The target was the phage major head subunit gpT-like protein from Verrucomicrobiaceae.

Target sequence: MSAIHKALIEAIVYLVVAEGSDDRKDDDVRALESVFAELGRATSNELDCLFAAVRAELKETQNPARVDALESIIDSLSD

Starting nanobody sequence: QVQLQESGGGLVQPGGSLRLSCAASGTDTPAFYLGWYRQAPGKERELVASINRRGRTKYAESVEGRFTISRDNVKNTLYLQMNSLKPEDTAMYYCRDKVDNSWGQGTQVTVSS

Predicted structure:
């Protein structure tokens, strides 16, 4: 898995699972929306690579919050 | 690569029930995140229900309370129990592995008097 894909995945997971004040939560949602907007412009090949990296991460973790975050990447980009 | 095969569709009267099955093969491990989708003529394909590897489910609002998604990890099989069927449920129903982005060929469900 490329370091770029790992870094992107960890940033998204952080934004999905982060806790904080109401202002912090609003900022995190806006950041997450911006990230997915840019990913929506990715080529099919780029998305295939990202999905492969997400699949690899799902095989490595049983943590429920992390699983939910990884699944949200798939839902946002494939639905 | 996961291979998916749906079965159990058919013609049923309004208010009736059907149970769809989707057999997954071509992998040594259980599929991680599975879903049922449907597509009515002239409409876009839509998510009906999904289930993750831990058994957590999500449902489209239009089917919640009437449909139940489940899975059998030993058989690597996904199920959709459809109760209280309505003409609006008429569609081709597809099984999908949401992580692999693998689709089955579909099974037709027709709800008509």
């Amino acid at each position: 898995m490329s370091a770029i894909h790992k870094a992107l995945i960890e940033a998204i997971v952080y934004l999905v699972v982060a806790e904080g004040s109401d202002d912090r939560k609003d900022d995190d949602v806006r950041a997450l929306e911006s990230v997915f907007a840019e990913l929506g412009r990715a080529t099919s090949n780029e998305l295939d690579c990202l999905f492969a990296a997400v699949r690899a991460e799902l095989k490595e973790t049983q943590n429920p919050a992390r699983v939910d975050a990884l699944e949200s990447i798939i839902d946002s980009l494939s639905d | 690569q996961v291979q998916l095969q749906e079965s159990g569709g058919g013609l049923v009267q309004p208010g009736g029930s059907l149970r769809l099955s989707c057999a997954a093969s071509g992998t040594d491990t259980p599929a991680f995140y599975l879903g049922w989708y449907r597509q009515a003529p002239g409409k876009e394909r839509e998510l009906v229900a999904s289930i993750n590897r831990r058994g957590r489910t999500k449902y489209a609002e239009s089917v919640e309370g009437r449909f139940t998604i489940s899975r059998d990890n030993v058989k690597n099989t996904l199920y959709l129990q459809m109760n209280s069927l309505k003409p609006e449920d008429t569609a081709m129903y597809y099984c999908r592995d949401k992580v692999d982005n693998s689709w089955g060929q579909g099974t037709q469900v027709t709800v008509s008097s």

All structures and binding outcomes described here were predicted by computer rather than measured.

The first candidate changed binder Asp100 to Glu in CDR3, where the aspartate formed a salt bridge with target Arg55. Engineered into the starting design, the substitution was predicted to loosen binding, and it was discarded. No reliable binding mode emerged. Since the charge was conserved, the extra methylene may have misplaced the carboxylate.

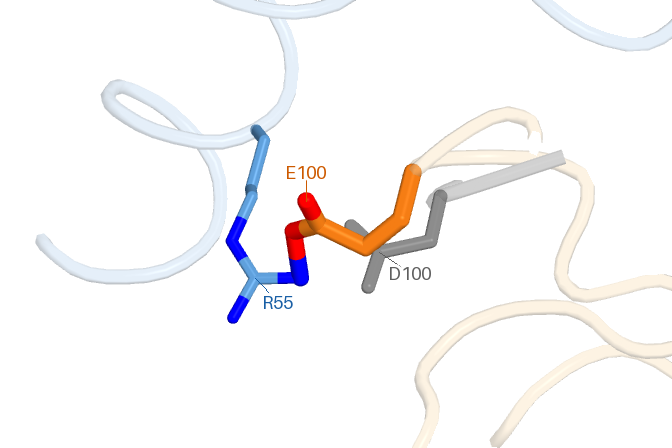
Asp100 to Glu beside target Arg55, with the old side chain gray, the new one orange and the target residue blue. The close-ups each come from a single predicted structure, whose polar contacts are dashed; a bond that most other predictions lack is treated as absent in the text.

The next candidate combined Asn52 to His in CDR2 with Lys98 to Arg in CDR3. Asn52 had hydrogen-bonded to target Glu71, and Lys98 had paired with target Asp75 and Asp79. Together the substitutions made predicted binding weaker, so the parent, the best design so far, was retained. The complex was uncertain. Both replacements were bulkier, and either might have crowded the interface.

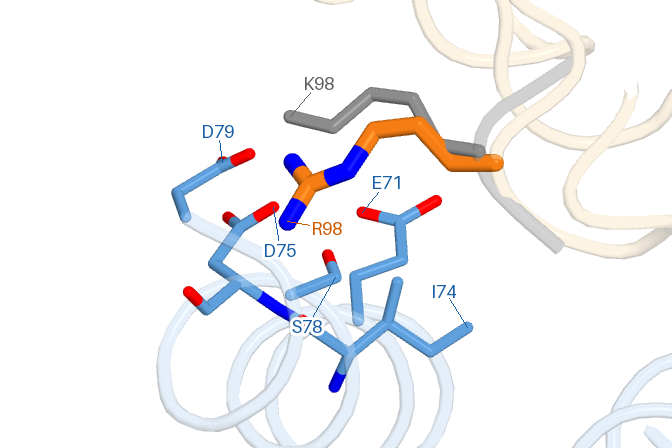
Lys98 to Arg, overlaid on the parent complex, with target Glu71, Ile74, Asp75, Ser78 and Asp79.

Lys98 to Tyr was then paired with Asp100 to Glu, altering CDR3 residues that formed salt bridges to target Asp75, Asp79 and Arg55. This variant was expected to bind less avidly than the parent and was dropped. It could not be placed confidently. Glu100 had been unfavorable alone, so the tyrosine's contribution remained unclear.

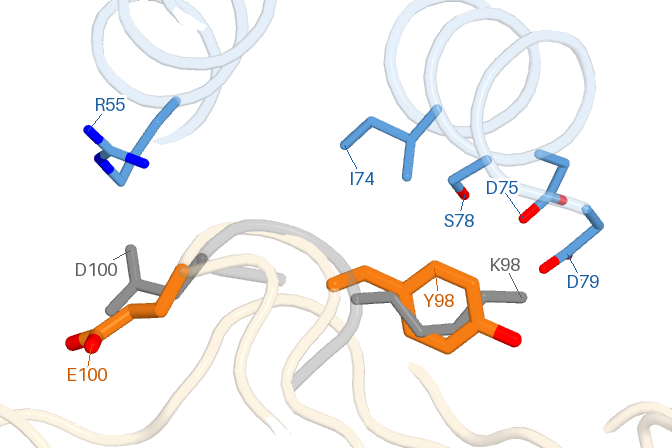
Lys98 to Tyr and Asp100 to Glu, overlaid on the parent complex, with target Arg55, Ile74, Asp75, Ser78 and Asp79.

Ser50 to Thr added a methyl group to a CDR2 residue that had no persistent contact with the target. Predicted binding remained comparable, and the parent stood. Threonine likewise found no stable partner, which probably explained the neutral result.

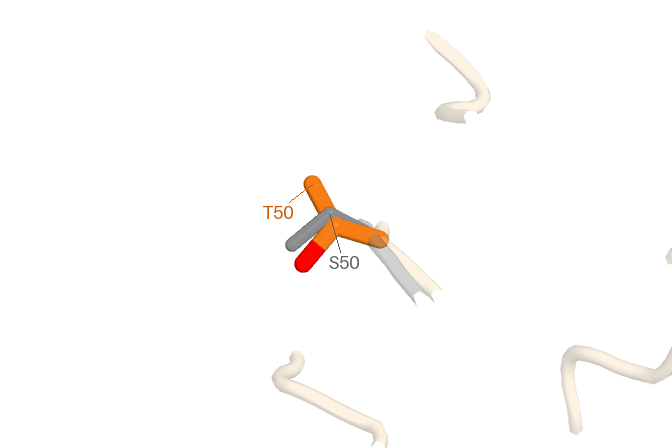
Ser50 to Thr, with no target residue near enough to draw.

Arg96 to Ser replaced a CDR3 residue that formed a salt bridge with target Asp79. Introduced into the parent, it loosened computed binding and was rejected. The new contacts were uncertain, but losing a positive charge near an acidic surface was a plausible cause.

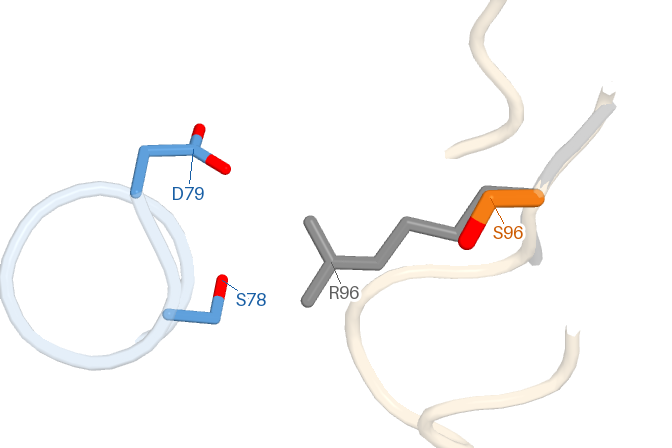
Arg96 to Ser, overlaid on the parent complex, with target Ser78 and Asp79.

In CDR2, Arg56 to His exchanged the salt-bridge partner of target Asp68. It made modelled binding weaker and was not kept. No dependable complex resulted; histidine, shorter and mostly neutral, probably could not sustain the ion pair.

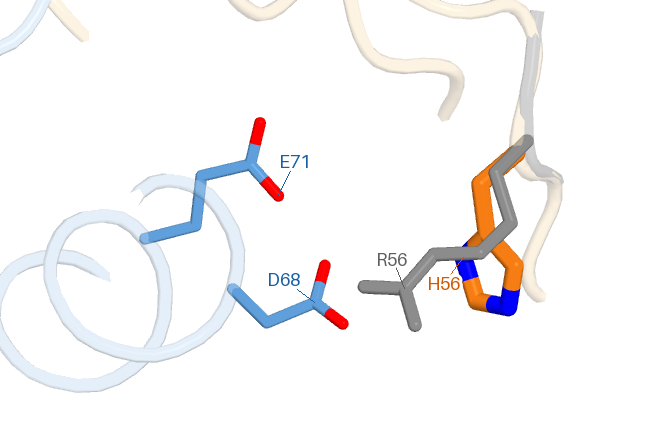
Arg56 to His, overlaid on the parent complex, with target Asp68 and Glu71.

Tyr33 to Leu in CDR1 was combined with Ser50 to Thr. Tyr33 had rested against target Glu71 and Asp75 and hydrogen-bonded to the latter, while Ser50 lacked a steady partner. The variant was predicted to bind more avidly and became the parent. Leu33 lay against Asp75, which Thr50 only grazed. Binder Phe32 moved from target Lys59 to Val67 and Glu71, and binder Arg54 gained a salt bridge to target Asp68, although some other CDR2 contacts were lost. Because Thr50 alone had been neutral, the smaller residue at position 33 probably allowed the loops to resettle, perhaps with the threonine's help.

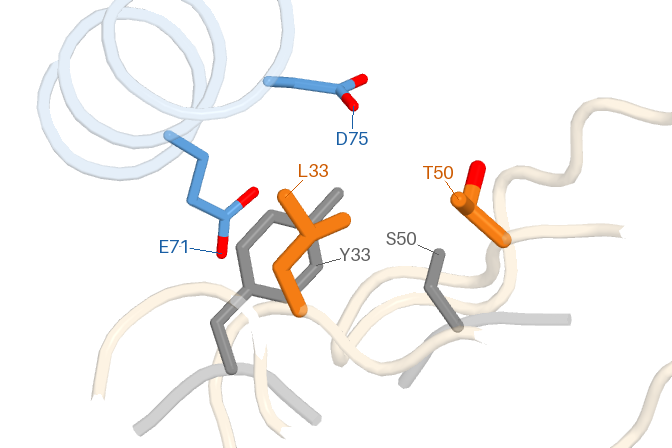
Tyr33 to Leu and Ser50 to Thr, with target Glu71 and Asp75.

Phe32 to His altered a CDR1 ring that now contacted target Leu58, Val67 and Glu71. Predicted binding improved, and the substitution was carried forward. Histidine kept the packing against Leu58 and Glu71 and added a hydrogen bond to Glu71, while binder Arg54 gained one to the backbone of target Pro64. A polar ring apparently suited this boundary between hydrophobic and acidic surface.

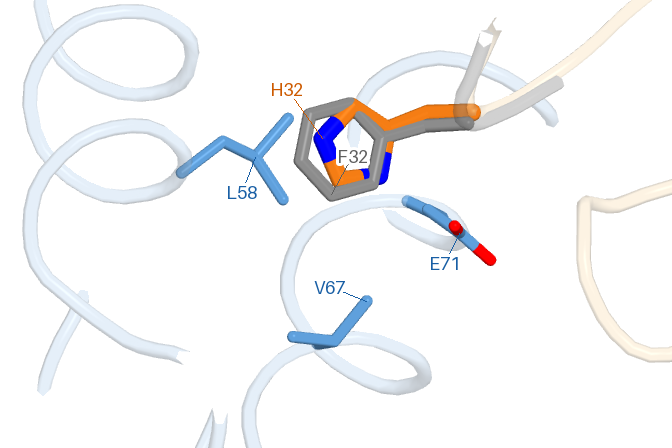
Phe32 to His, with target Leu58, Val67 and Glu71.

Asn52 to Ser and Lys98 to Leu came together. Asn52 had hydrogen-bonded to target Glu71; Lys98 had paired with target Asp75 and Asp79 and hydrogen-bonded to Ser78. Built into the parent, the pair tightened predicted binding and was adopted. Ser52 only brushed Glu71, as Leu98 did target Ile74 and Ser78. Elsewhere, binder Leu33 gained packing against Ile74, binder Thr50 hydrogen-bonded to Asp75, and binder Lys58 bonded to that aspartate's backbone. These gains may have outweighed the losses, which included the links from binder Tyr37 and Arg96 to Asp79. Neither substitution could be credited alone.

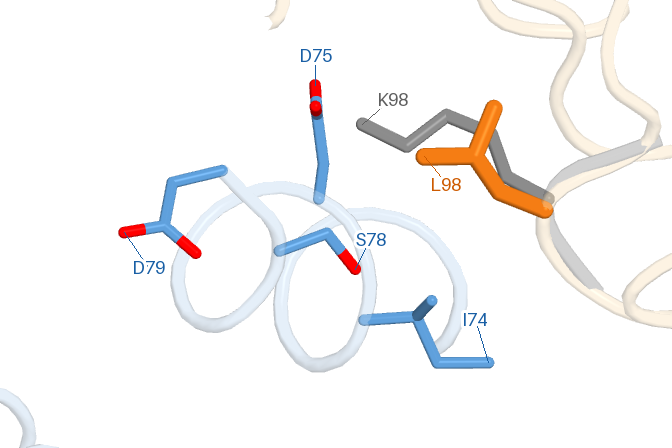
Lys98 to Leu, with target Ile74, Asp75, Ser78 and Asp79.

Another candidate carried Leu33 to Phe and, in CDR2, Arg54 to Phe. Leu33 had lain against target Ile74 and Asp75, and Arg54 had paired with target Asp68. The substitutions made predicted binding much weaker and were discarded. No reliable complex was found. Crowding at position 33 or a nonpolar ring beside Asp68 could have been responsible.

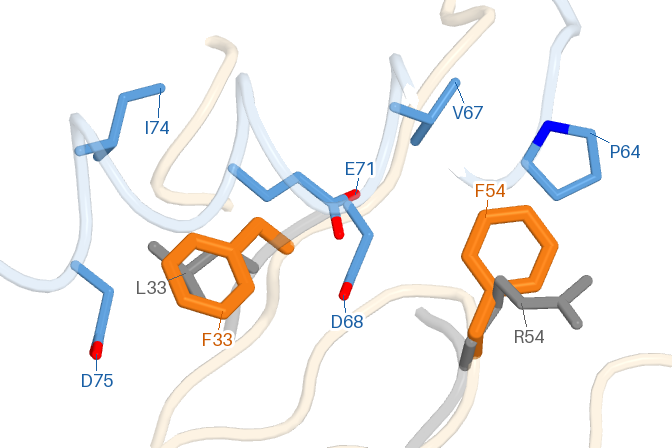
Leu33 to Phe and Arg54 to Phe, with target Pro64, Val67, Asp68, Glu71, Ile74 and Asp75.

Arg53 to Ser shortened a CDR2 residue that scarcely reached target Glu71. The variant was expected to bind about as well as the parent, which was retained. Ser53 hydrogen-bonded to Glu71 through both backbone and side chain, and binder Arg56 gained a salt bridge to target Asp68. However, binder His32 lost its hydrogen bond to Glu71, so the changes may have cancelled.

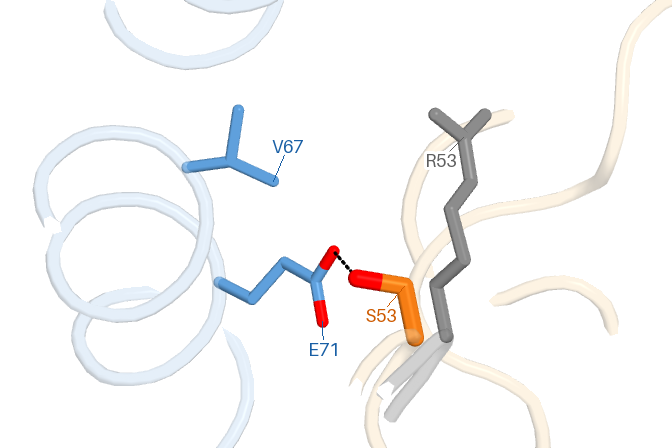
Arg53 to Ser, with target Val67 and Glu71.

Val99 to Trp enlarged a CDR3 residue that nestled against target Arg55 and Leu58 and hydrogen-bonded to Arg55 through its own backbone. Computed binding deteriorated sharply, and valine stayed. The variant had no well-defined binding mode, suggesting that the indole was too large for the site.

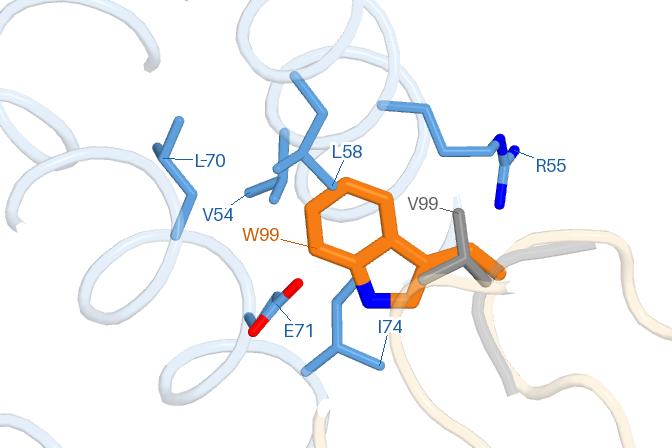
Val99 to Trp, overlaid on the parent complex, with target Val54, Arg55, Leu58, Leu70, Glu71 and Ile74.

Val99 to Arg replaced the same valine, accompanied by Leu98 to Tyr, where leucine lightly touched target Ile74 and Ser78. In the parent, these substitutions greatly loosened predicted binding, and neither was kept. The contacts could not be established. Added bulk at either position, or repulsion between the new arginine and target Arg55, may have contributed.

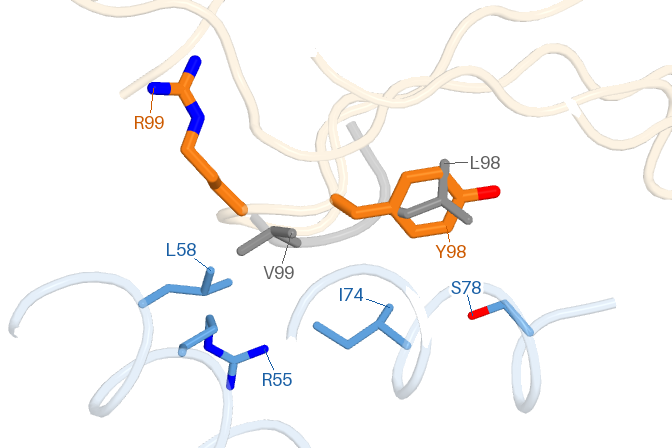
Val99 to Arg and Leu98 to Tyr, overlaid on the parent complex, with target Arg55, Leu58, Ile74 and Ser78.

Leu33 to Arg put a charge where leucine contacted target Ile74 and Asp75. It made modelled binding far weaker and was rejected. No convincing arrangement emerged. Despite the nearby acids, this position seemed to need compact hydrophobic packing more than a complementary charge.

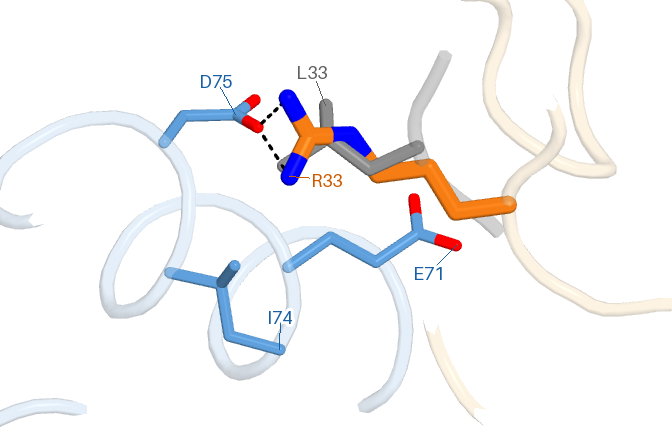
Leu33 to Arg, with target Glu71, Ile74 and Asp75.

Arg54 to Ser shortened the side chain that lay against target Asp68 and formed a salt bridge with it. The variant was predicted to bind more avidly and became the parent. Ser54 hydrogen-bonded to Asp68. The backbones of binder Leu33 and Arg53 gained hydrogen bonds to target Glu71, while binder His32 lost its own. A small polar residue may have let both loops settle around Glu71 while still engaging Asp68.

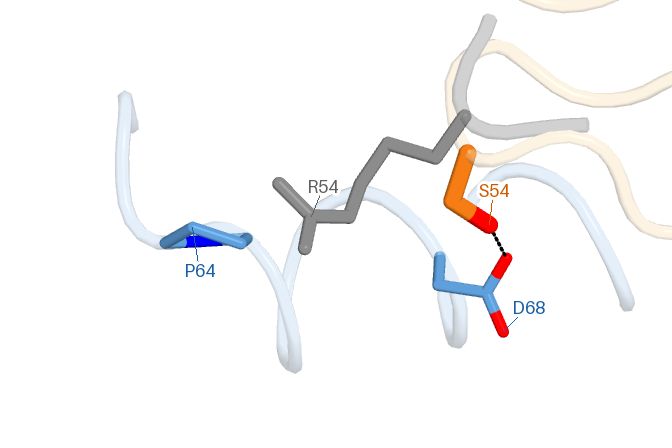
Arg54 to Ser, with target Pro64 and Asp68.

Thr50 to Val substituted a methyl group for the hydroxyl that hydrogen-bonded to target Asp75. Predicted binding deteriorated greatly, and threonine was retained. Val50 made only marginal contact with Asp75. Binder His32 regained its bond to target Glu71, but binder Leu33 and Arg53 lost theirs, and Ser54 lost its bond to target Asp68. Since valine and threonine are similar in shape, the hydroxyl had probably come to support the wider network.

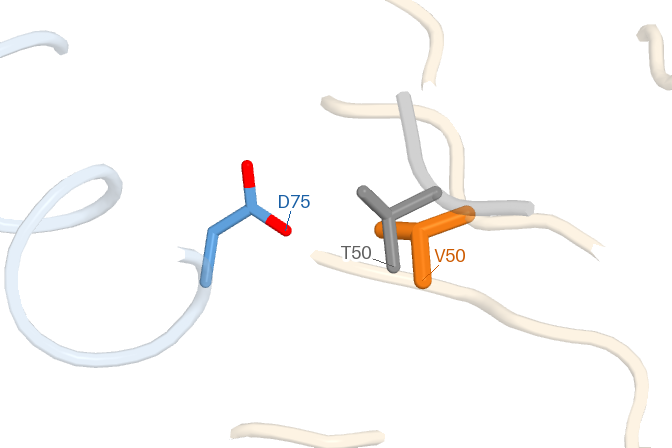
Thr50 to Val, with target Asp75.

The best design therefore carried Phe32 to His, Tyr33 to Leu, Ser50 to Thr, Asn52 to Ser, Arg54 to Ser and Lys98 to Leu. It was predicted to bind far better than the starting nanobody, with a confidently modelled interface.

Final sequence: QVQLQESGGGLVQPGGSLRLSCAASGTDTPAHLLGWYRQAPGKERELVATISRSGRTKYAESVEGRFTISRDNVKNTLYLQMNSLKPEDTAMYYCRDLVDNSWGQGTQVTVSS

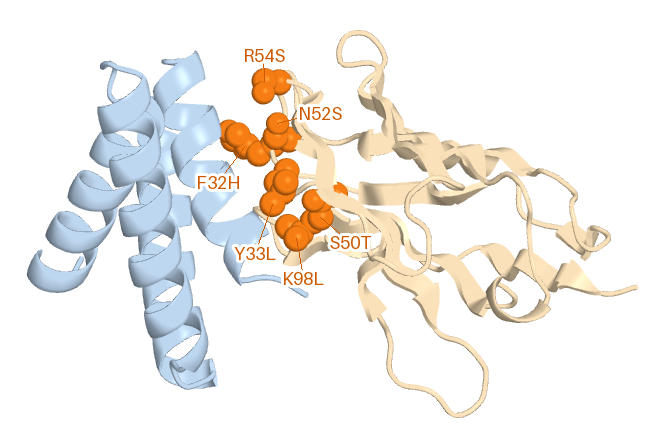
The final complex, with the target pale blue, the binder pale orange and side chains that differ from the start shown as orange spheres.

Overall, the predictions favored compact side chains and hydrogen bonds along the acidic helical face formed by target Asp68, Glu71 and Asp75. On the binder, this meant a polar ring at position 32, a modest aliphatic residue at 33, and hydroxyls at 50 and 54, with backbone groups engaging Glu71. Binder Arg56 and Lys58 supplied salt bridges to Asp68 and Asp75, respectively. In CDR3, aliphatic Leu98 and Val99 covered target Ile74 and Leu58 while their backbones bonded to target Arg55, although Leu98 was introduced only together with Ser52.

The predictions also favored keeping binder Arg96 and Asp100, though both were tested only in the starting design and neither retained its salt bridge in the final one. They disfavored arginine at binder position 33, loss of the hydroxyl at 50, histidine at 56 and tryptophan at 99. Aromatic residues at 33, 54 and 98 and arginine at 99 were suspect as well, but only on the evidence of combined substitutions.